# Nanobody design review: a THAP4-like heme-binding beta-barrel

The target is a THAP4-like heme-binding beta-barrel domain-containing protein from Pentapetalae.

Target sequence: MEDVTATASPDIPMHPAIAPISYLLGTWKGQGEGGFPTINSFSYVEHLNFSHSGKPFIAYTQKTWKLNSGEPMHAESGFWRPKPDGSIEVVISQSTGLVEVQSF

Starting nanobody, numbered sequentially along the chain: EVQLLESGGGLVQAGDSLRLSCAASGRTSGIKAMGWFRQAPGKEREFVAAINLKLGGTYYADSVKGRFTISRDNAKNTVYLQMNSLKPEDTAIYYCAASPLFFGLDRGPEGLYVYWGQGTQVTVSS

Modelled complex:
């Protein structure tokens, strides 16, 4: 069973601004069932990856595909950006063409 | 910002059912996943269930599979936890949680959920 794979040791020093969200770094893997509770339910796989380059933000990607066929489903990428007020801005572009900017 | 409000907790007997609700308000359009965690007295908070709000995928801890069902109201920003065949071991404070980022990982790592409710008590007497 492979639920989470954390990034090994990064060679680049971490920027202090991302320290509070550094628990995100690495690769996250999950499996779920879509279409539940319908008769046409199906299984899918999600991979999330968070990385940094020593700058004050975390790069983020997410990919999803059907388990049995490997057919690609949802995908998105963007950045998690710590702000001076302590909030985190998340800027994301989705494969559907949607763009999101969120703060929390 | 997002606010989460749990309801439906209470005192019941073993074998009974309860339905918890979690209503999300505020900037809810960006929420990608919602889930339930619980914390029993003297124990660490543990994952219970999650739902991917885009794809509809559901995830459950082994201890509740077959007894609990997470679902959502398509017309509202509300998720439910239907808890059947309750056991004294299910006694805990149940927390609703939400994430703007992922689709309900079955490990339930707390760090991936950024919004949390205040919790609702569920007590199951034998």

All structures and binding outcomes here are computed predictions, not measurements.

## 1. Binder positions 54 and 100

With leucine in place of Lys54 and aspartate in place of Pro100, predicted affinity decreases, and the starting design remains the running best. In CDR2, Lys54 lies against target His74 and hydrogen-bonds to Gln94; in CDR3, Pro100 rests on target Phe104. The variant cannot be placed reliably, so its contacts are unknown. Losing a hydrogen bond or putting charge beside an aromatic ring could each be costly.

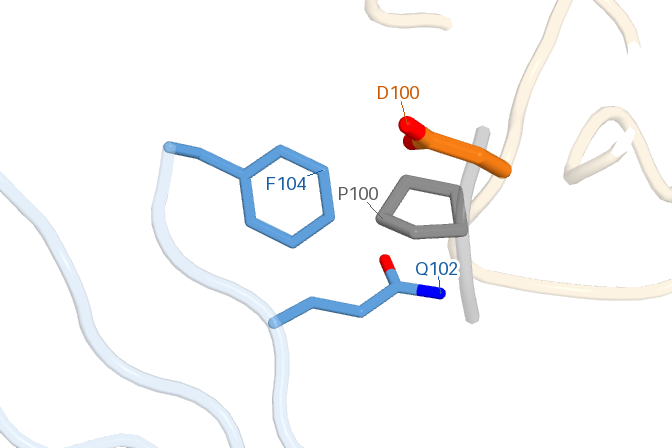
Aspartate in place of Pro100 near target Gln102 and Phe104, with the old side chain gray, the new one orange and target residues blue. Dashes in these pictures mark polar contacts in a single prediction; the discussion ignores those that don't recur across predictions.

## 2. Binder positions 55 and 112

Tyrosine in place of Leu55 and phenylalanine in place of Leu112 yield a binder predicted to grip more firmly, and both are kept. Tyr55 retains target Tyr44 and Thr64, reaches Met73 and forms a backbone hydrogen bond with Gly35. In CDR3, Phe112 adds target Leu48 to Leu24 and Trp28. Both rings plausibly cover more nonpolar surface than leucine does, though neighboring contacts also rearrange.

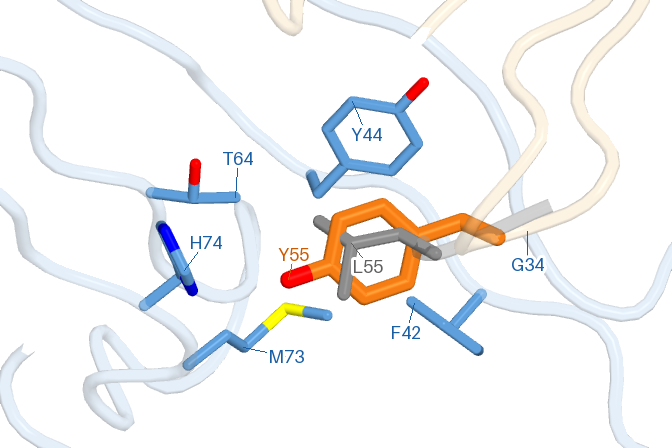
Tyrosine in place of Leu55, with target Tyr44, Thr64 and Met73.

## 3. Binder positions 30 and 57

Leucine in place of Gly30 with histidine in place of Gly57 is modelled as affinity-reducing. Each glycine, in CDR1 and CDR2 respectively, makes a backbone hydrogen bond: Gly30 to target Gln102, Gly57 to target Glu33. Both bonds give way to packing, Leu30 on Gln102 and His57 on Gly32 and Glu33. The side chains may keep the backbones from approaching closely.

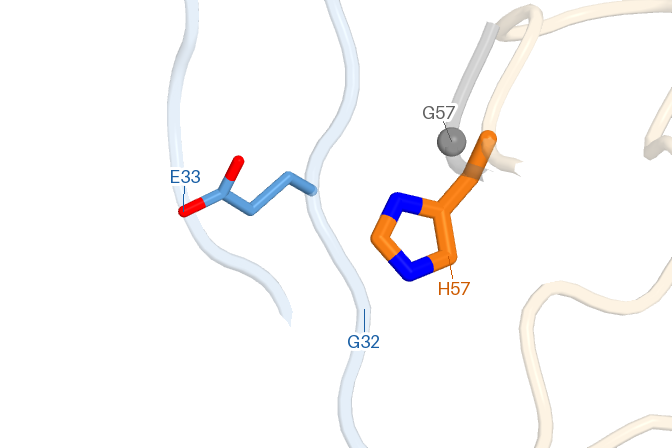
Histidine in place of Gly57, with target Gly32 and Glu33.

## 4. Binder positions 55 and 100

With phenylalanine in place of Tyr55 and isoleucine in place of Pro100, the binder is predicted to bind more tightly and becomes the running best. Phe55 keeps all of tyrosine's contacts, so the hydroxyl looks dispensable. Pro100 by now touches target Trp80, and Ile100 adds Val90 and Gln102, although binder Gly30 loses its hydrogen bond. The branched hydrocarbon probably fits this largely nonpolar patch better, but neither mutation is tested alone.

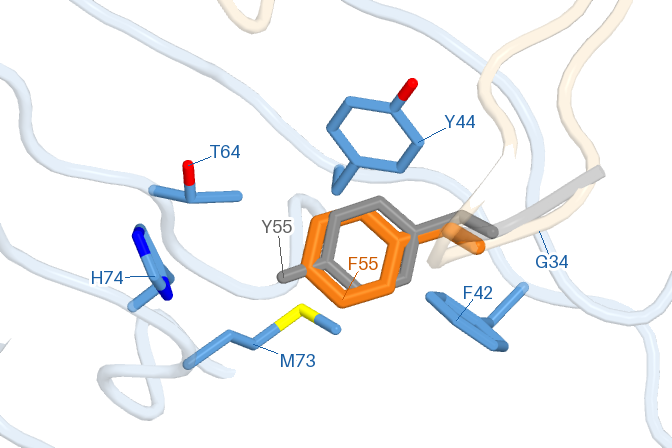
Phenylalanine in place of Tyr55, with target Tyr44, Thr64 and Met73.

## 5. Binder positions 29 and 104

After arginine in place of Ser29 and threonine in place of Gly104, computed affinity stands about level with the running best, and neither is adopted. Like serine, Arg29 only grazes target Glu100, forming no salt bridge. In CDR3, Thr104 gives up glycine's backbone hydrogen bond to target Glu46, with no evident net cost.

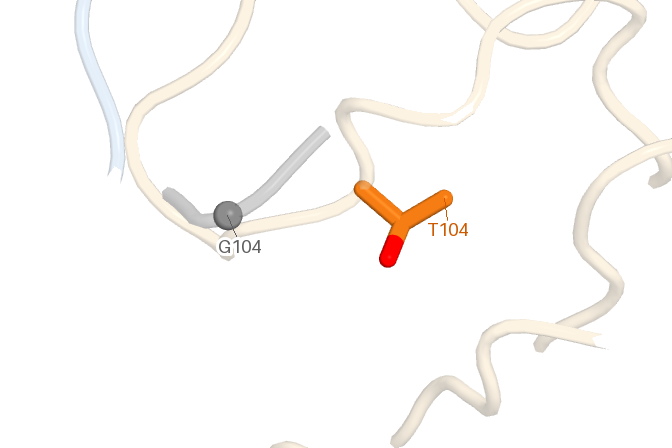
Threonine in place of Gly104, with the old binder overlaid on the new pose and no target residue near enough to draw.

## 6. Binder positions 55 and 102

This round tries leucine in place of Phe55 and tyrosine in place of Phe102; binding drops, per the model. Leu55 loses target Thr64 and the backbone bond to Gly35. In CDR3, Tyr102 stays on target His74 and gains a backbone bond to Gln62, but binder Phe103, Val114 and Tyr115 each lose a contact. Both reduced coverage at 55 and a disturbed CDR3 may contribute.

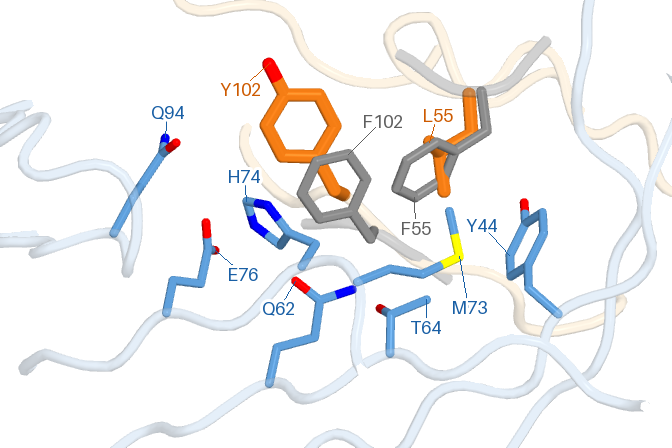
Leucine in place of Phe55 and tyrosine in place of Phe102, with target Tyr44, Gln62, Thr64 and His74.

## 7. Binder positions 103 and 114

With glutamine in place of Phe103 and proline in place of Val114, expected affinity decreases. Gln103 loses the backbone hydrogen bond to target Glu46 and only brushes that residue and Tyr44. Pro114 keeps target Phe104 but not Trp80, and neighboring binder Tyr115 loses its bond to the backbone of target Ser103. Proline may constrain this end of CDR3 unfavorably.

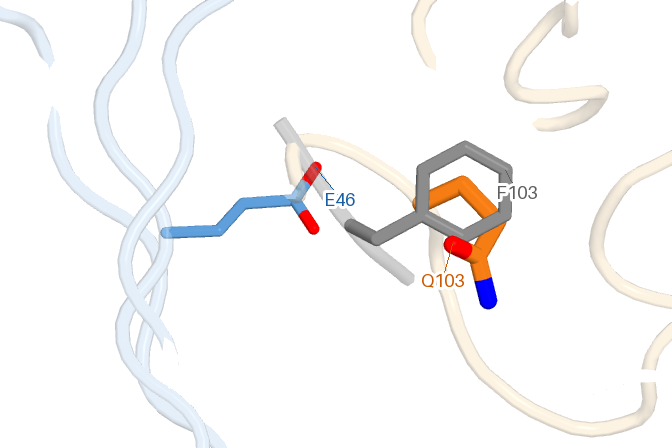
Glutamine in place of Phe103, with target Glu46.

## 8. Binder positions 30 and 100

Methionine in place of Gly30 and histidine in place of Ile100 yield a binder predicted to grip far less firmly. Met30 leans on target Gln102, which glycine hardly reaches. His100 trades target Trp80 and Val90 for Phe104. The pose shifts, and binder Leu101 loses target Leu48 and Phe50. A polar ring may suit this patch poorly, though bulk at 30 could also displace the binder.

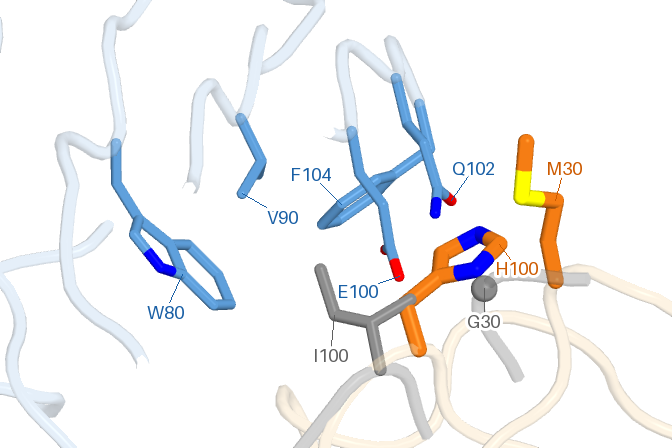
Histidine in place of Ile100 and methionine in place of Gly30, with target Trp80, Val90, Gln102 and Phe104.

## 9. Binder positions 30 and 102

Lysine in place of Gly30 with glutamine in place of Phe102 is computed to be affinity-reducing. Lys30 packs against target Gln102 and hydrogen-bonds to the Val101 backbone. The new glutamine leaves target His74 for packing and a backbone bond with Gln62. Binder Val114 and Tyr115 lose their contacts with target Trp80 and with Ser103 and Phe104, respectively. The new polar contacts apparently do not repay the losses.

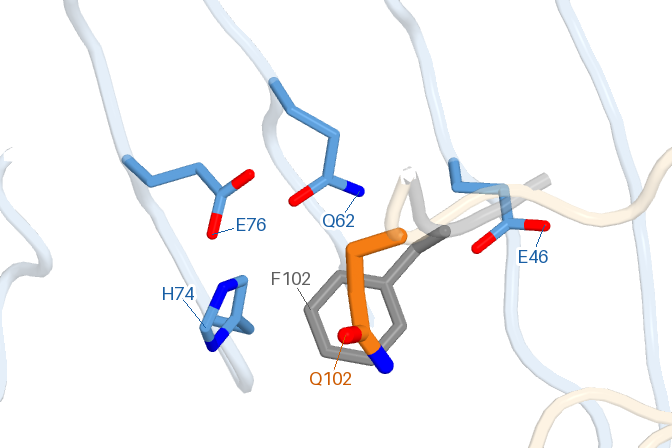
Glutamine in place of Phe102, with target Glu46, Gln62, His74 and Glu76.

## 10. Binder positions 100 and 102

With leucine in place of both Ile100 and Phe102, the model predicts tighter binding, and both mutations carry forward. Leu100 keeps target Val90 and Gln102 and exchanges Trp80 for Phe104. Leu102 touches target Gln62 as well as His74. Binder Val114 loses target Trp80, so the gain seems to reflect better shape matching rather than broader contact.

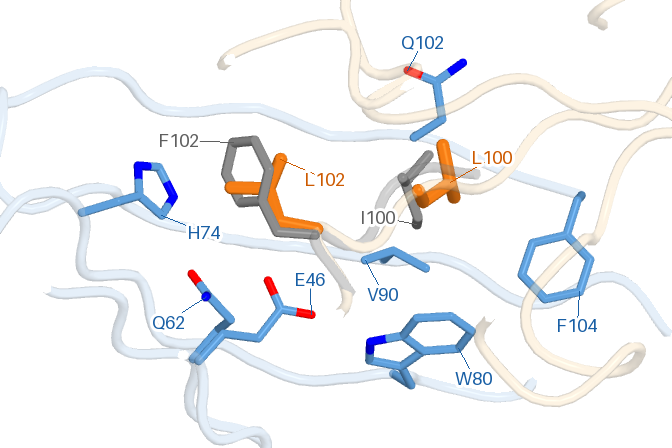
Leucine in place of Ile100 and Phe102, with target Gln62, His74, Val90, Gln102 and Phe104.

## 11. Binder positions 103 and 105

After tyrosine in place of both Phe103 and Leu105, predicted affinity is roughly level with the running best, which is retained. Tyr103 keeps its backbone bond to target Glu46, adds packing on Trp28, Lys29, Gly30 and Leu48, and hydrogen-bonds to the Lys29 backbone. Tyr105 loses leucine's packing and backbone bond with target Gln31, and binder Phe112 loses target Leu48. Gains and losses may cancel.

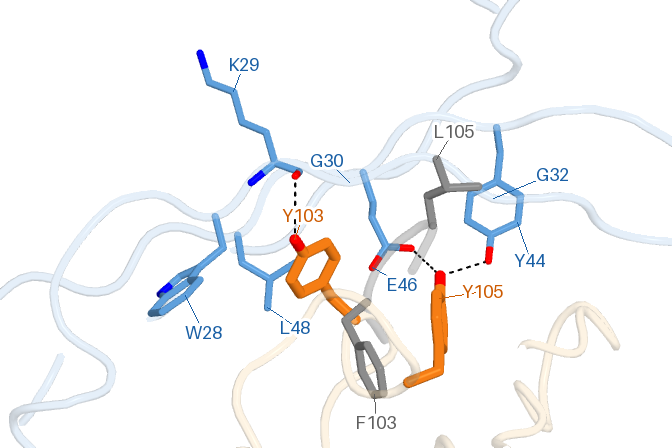
Tyrosine in place of Phe103 and Leu105, with target Trp28, Lys29, Gly30, Glu46 and Leu48.

## 12. Binder positions 102 and 114

The mutations are phenylalanine in place of Leu102 and threonine in place of Val114; modelled binding drops sharply. Phe102 keeps target Gln62 and His74 and adds Glu76, while Thr114 still meets target Phe104. Binder Phe112 again loses target Leu48, but it does so harmlessly in round 11, so the contacts do not explain the drop. Crowding at 102 or a hydroxyl against an aromatic ring may be responsible.

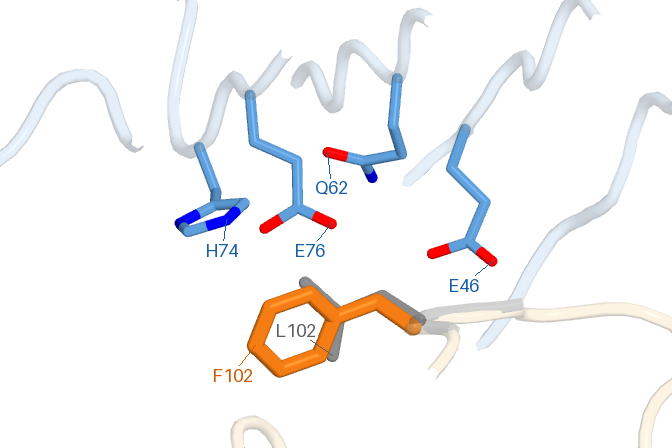
Phenylalanine in place of Leu102, with target Gln62, His74 and Glu76.

## 13. Binder positions 55 and 109

With leucine in place of Phe55 and glycine in place of Pro109, predicted affinity decreases greatly. Leu55 again misses target Thr64, although the Gly35 bond survives. Pro109 sits against target Trp28, whereas glycine makes no stable contact. Removing proline probably both uncovers the tryptophan and loosens CDR3, but its share of the loss cannot be separated.

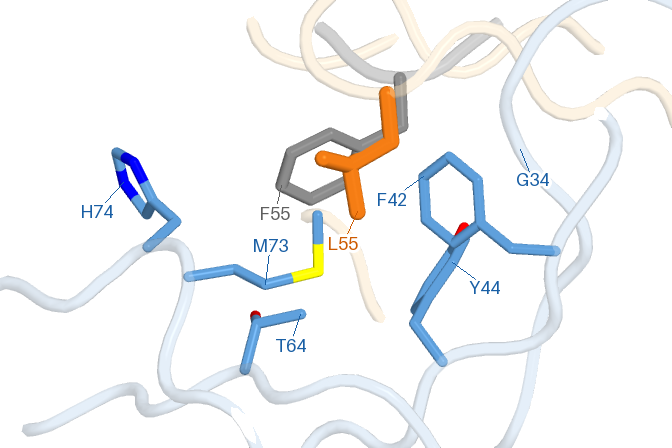
Leucine in place of Phe55, with target Tyr44, Thr64 and Met73.

## 14. Binder positions 101 and 104

Methionine in place of Leu101 and serine in place of Gly104 give a binder expected to grip less firmly. Leu101 nestles among target Leu48, Phe50, Tyr60 and Trp80; methionine swaps Tyr60 for Leu24. Ser104 keeps the backbone bond to target Glu46 and adds hydrogen bonds to Glu46 and the Gln31 backbone. Such bonds may gain little over those with water, and flexible methionine may fit the cluster less snugly.

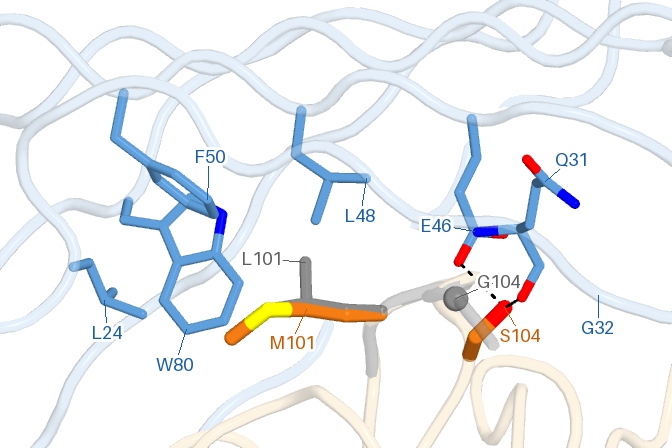
Methionine in place of Leu101 and serine in place of Gly104, with target Leu24, Gln31, Glu46, Phe50 and Trp80.

## 15. Binder positions 30 and 102

Isoleucine in place of Gly30 with phenylalanine in place of Leu102 is predicted to be strongly affinity-reducing. Ile30 replaces glycine's restored backbone bond to target Gln102 with packing on Glu100 and Gln102. Phe102 touches the same residues as leucine, while binder Lys54 loses target His74. Together with rounds 10 and 12, this suggests that leucine fits position 102 better, though that change is never isolated.

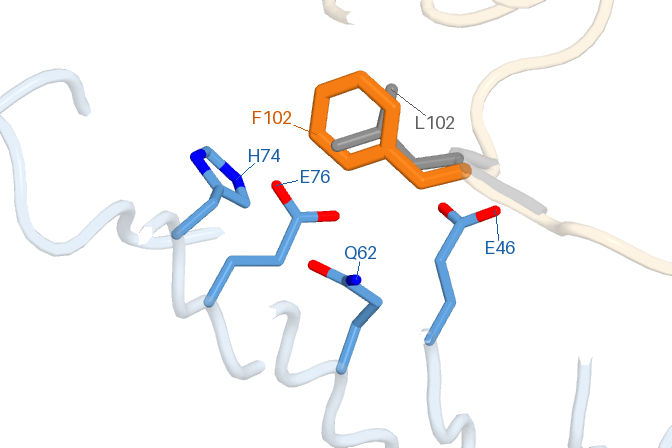
Phenylalanine in place of Leu102, with target Glu46, Gln62, His74 and Glu76.

## 16. Binder positions 55 and 100

With lysine in place of Phe55 and phenylalanine in place of Leu100, the binder is modelled to bind far more loosely. Lys55 keeps target Gly35 and Tyr44 but loses Thor64 and Met73, and nearby binder Lys54 and Tyr59 lose contacts too. Phe100 adds target Trp80 and Ile92. A charged chain probably replaces the ring at 55 poorly, and may mask any benefit at 100.

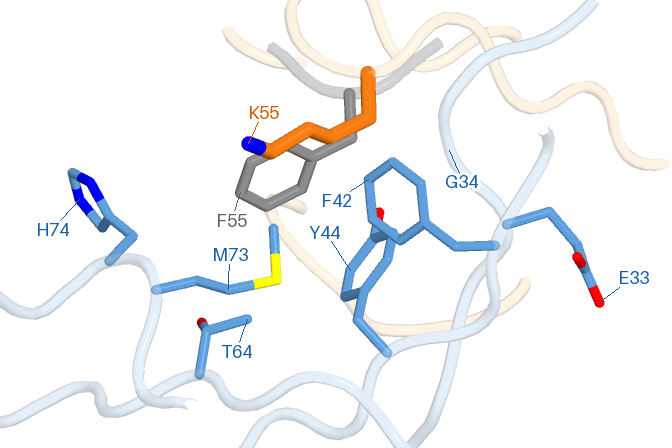
Lysine in place of Phe55, with target Tyr44, Thr64 and Met73.

## What the predictions favor

The overall best design comes from round 10 and differs from the start by Phe55, Leu100, Leu102 and Phe112. It is predicted to bind far better than the start, with moderate confidence in the modelled interface.

Final sequence: EVQLLESGGGLVQAGDSLRLSCAASGRTSGIKAMGWFRQAPGKEREFVAAINLKFGGTYYADSVKGRFTISRDNAKNTVYLQMNSLKPEDTAIYYCAASLLLFGLDRGPEGFYVYWGQGTQVTVSS

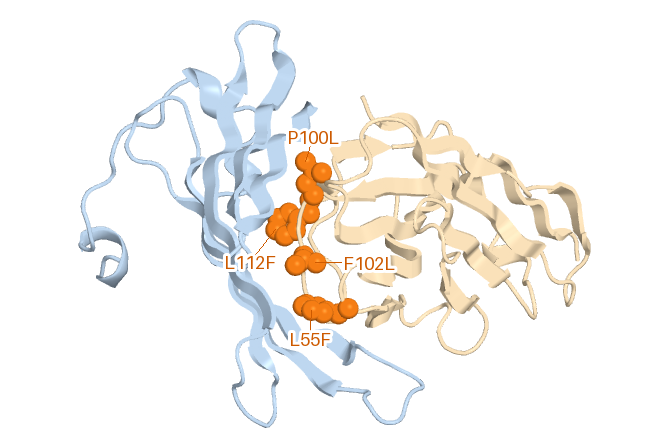
The final complex, with the target pale blue, the binder pale orange and side chains that differ from the start as orange spheres.

Because every round pairs two mutations, preferences at single positions are inferences. The predictions favor nonpolar side chains matched to the barrel's strands. Binder position 55 suits an aromatic ring over target Tyr44, Thr64 and Met73, and 112 suits phenylalanine against Leu24, Trp28 and Leu48. CDR3 does best with three consecutive leucines: 100 on target Val90, Gln102 and Phe104; 101 among Leu48, Phe50, Tyr60 and Trp80; and 102 on Gln62 and His74.

The predictions also favor keeping binder Pro109 on target Trp28, Val114 on target Phe104, and glycine at 30 and 57, where the backbone hydrogen-bonds to the target. Every variant with a side chain at 30 fares worse. Other changes to avoid are leucine or lysine at 55, polar or charged residues at 100, and rings or glutamine at 102. Added contacts and hydrogen bonds repeatedly accompany weaker predicted binding, so they are a poor guide unless the existing packing survives.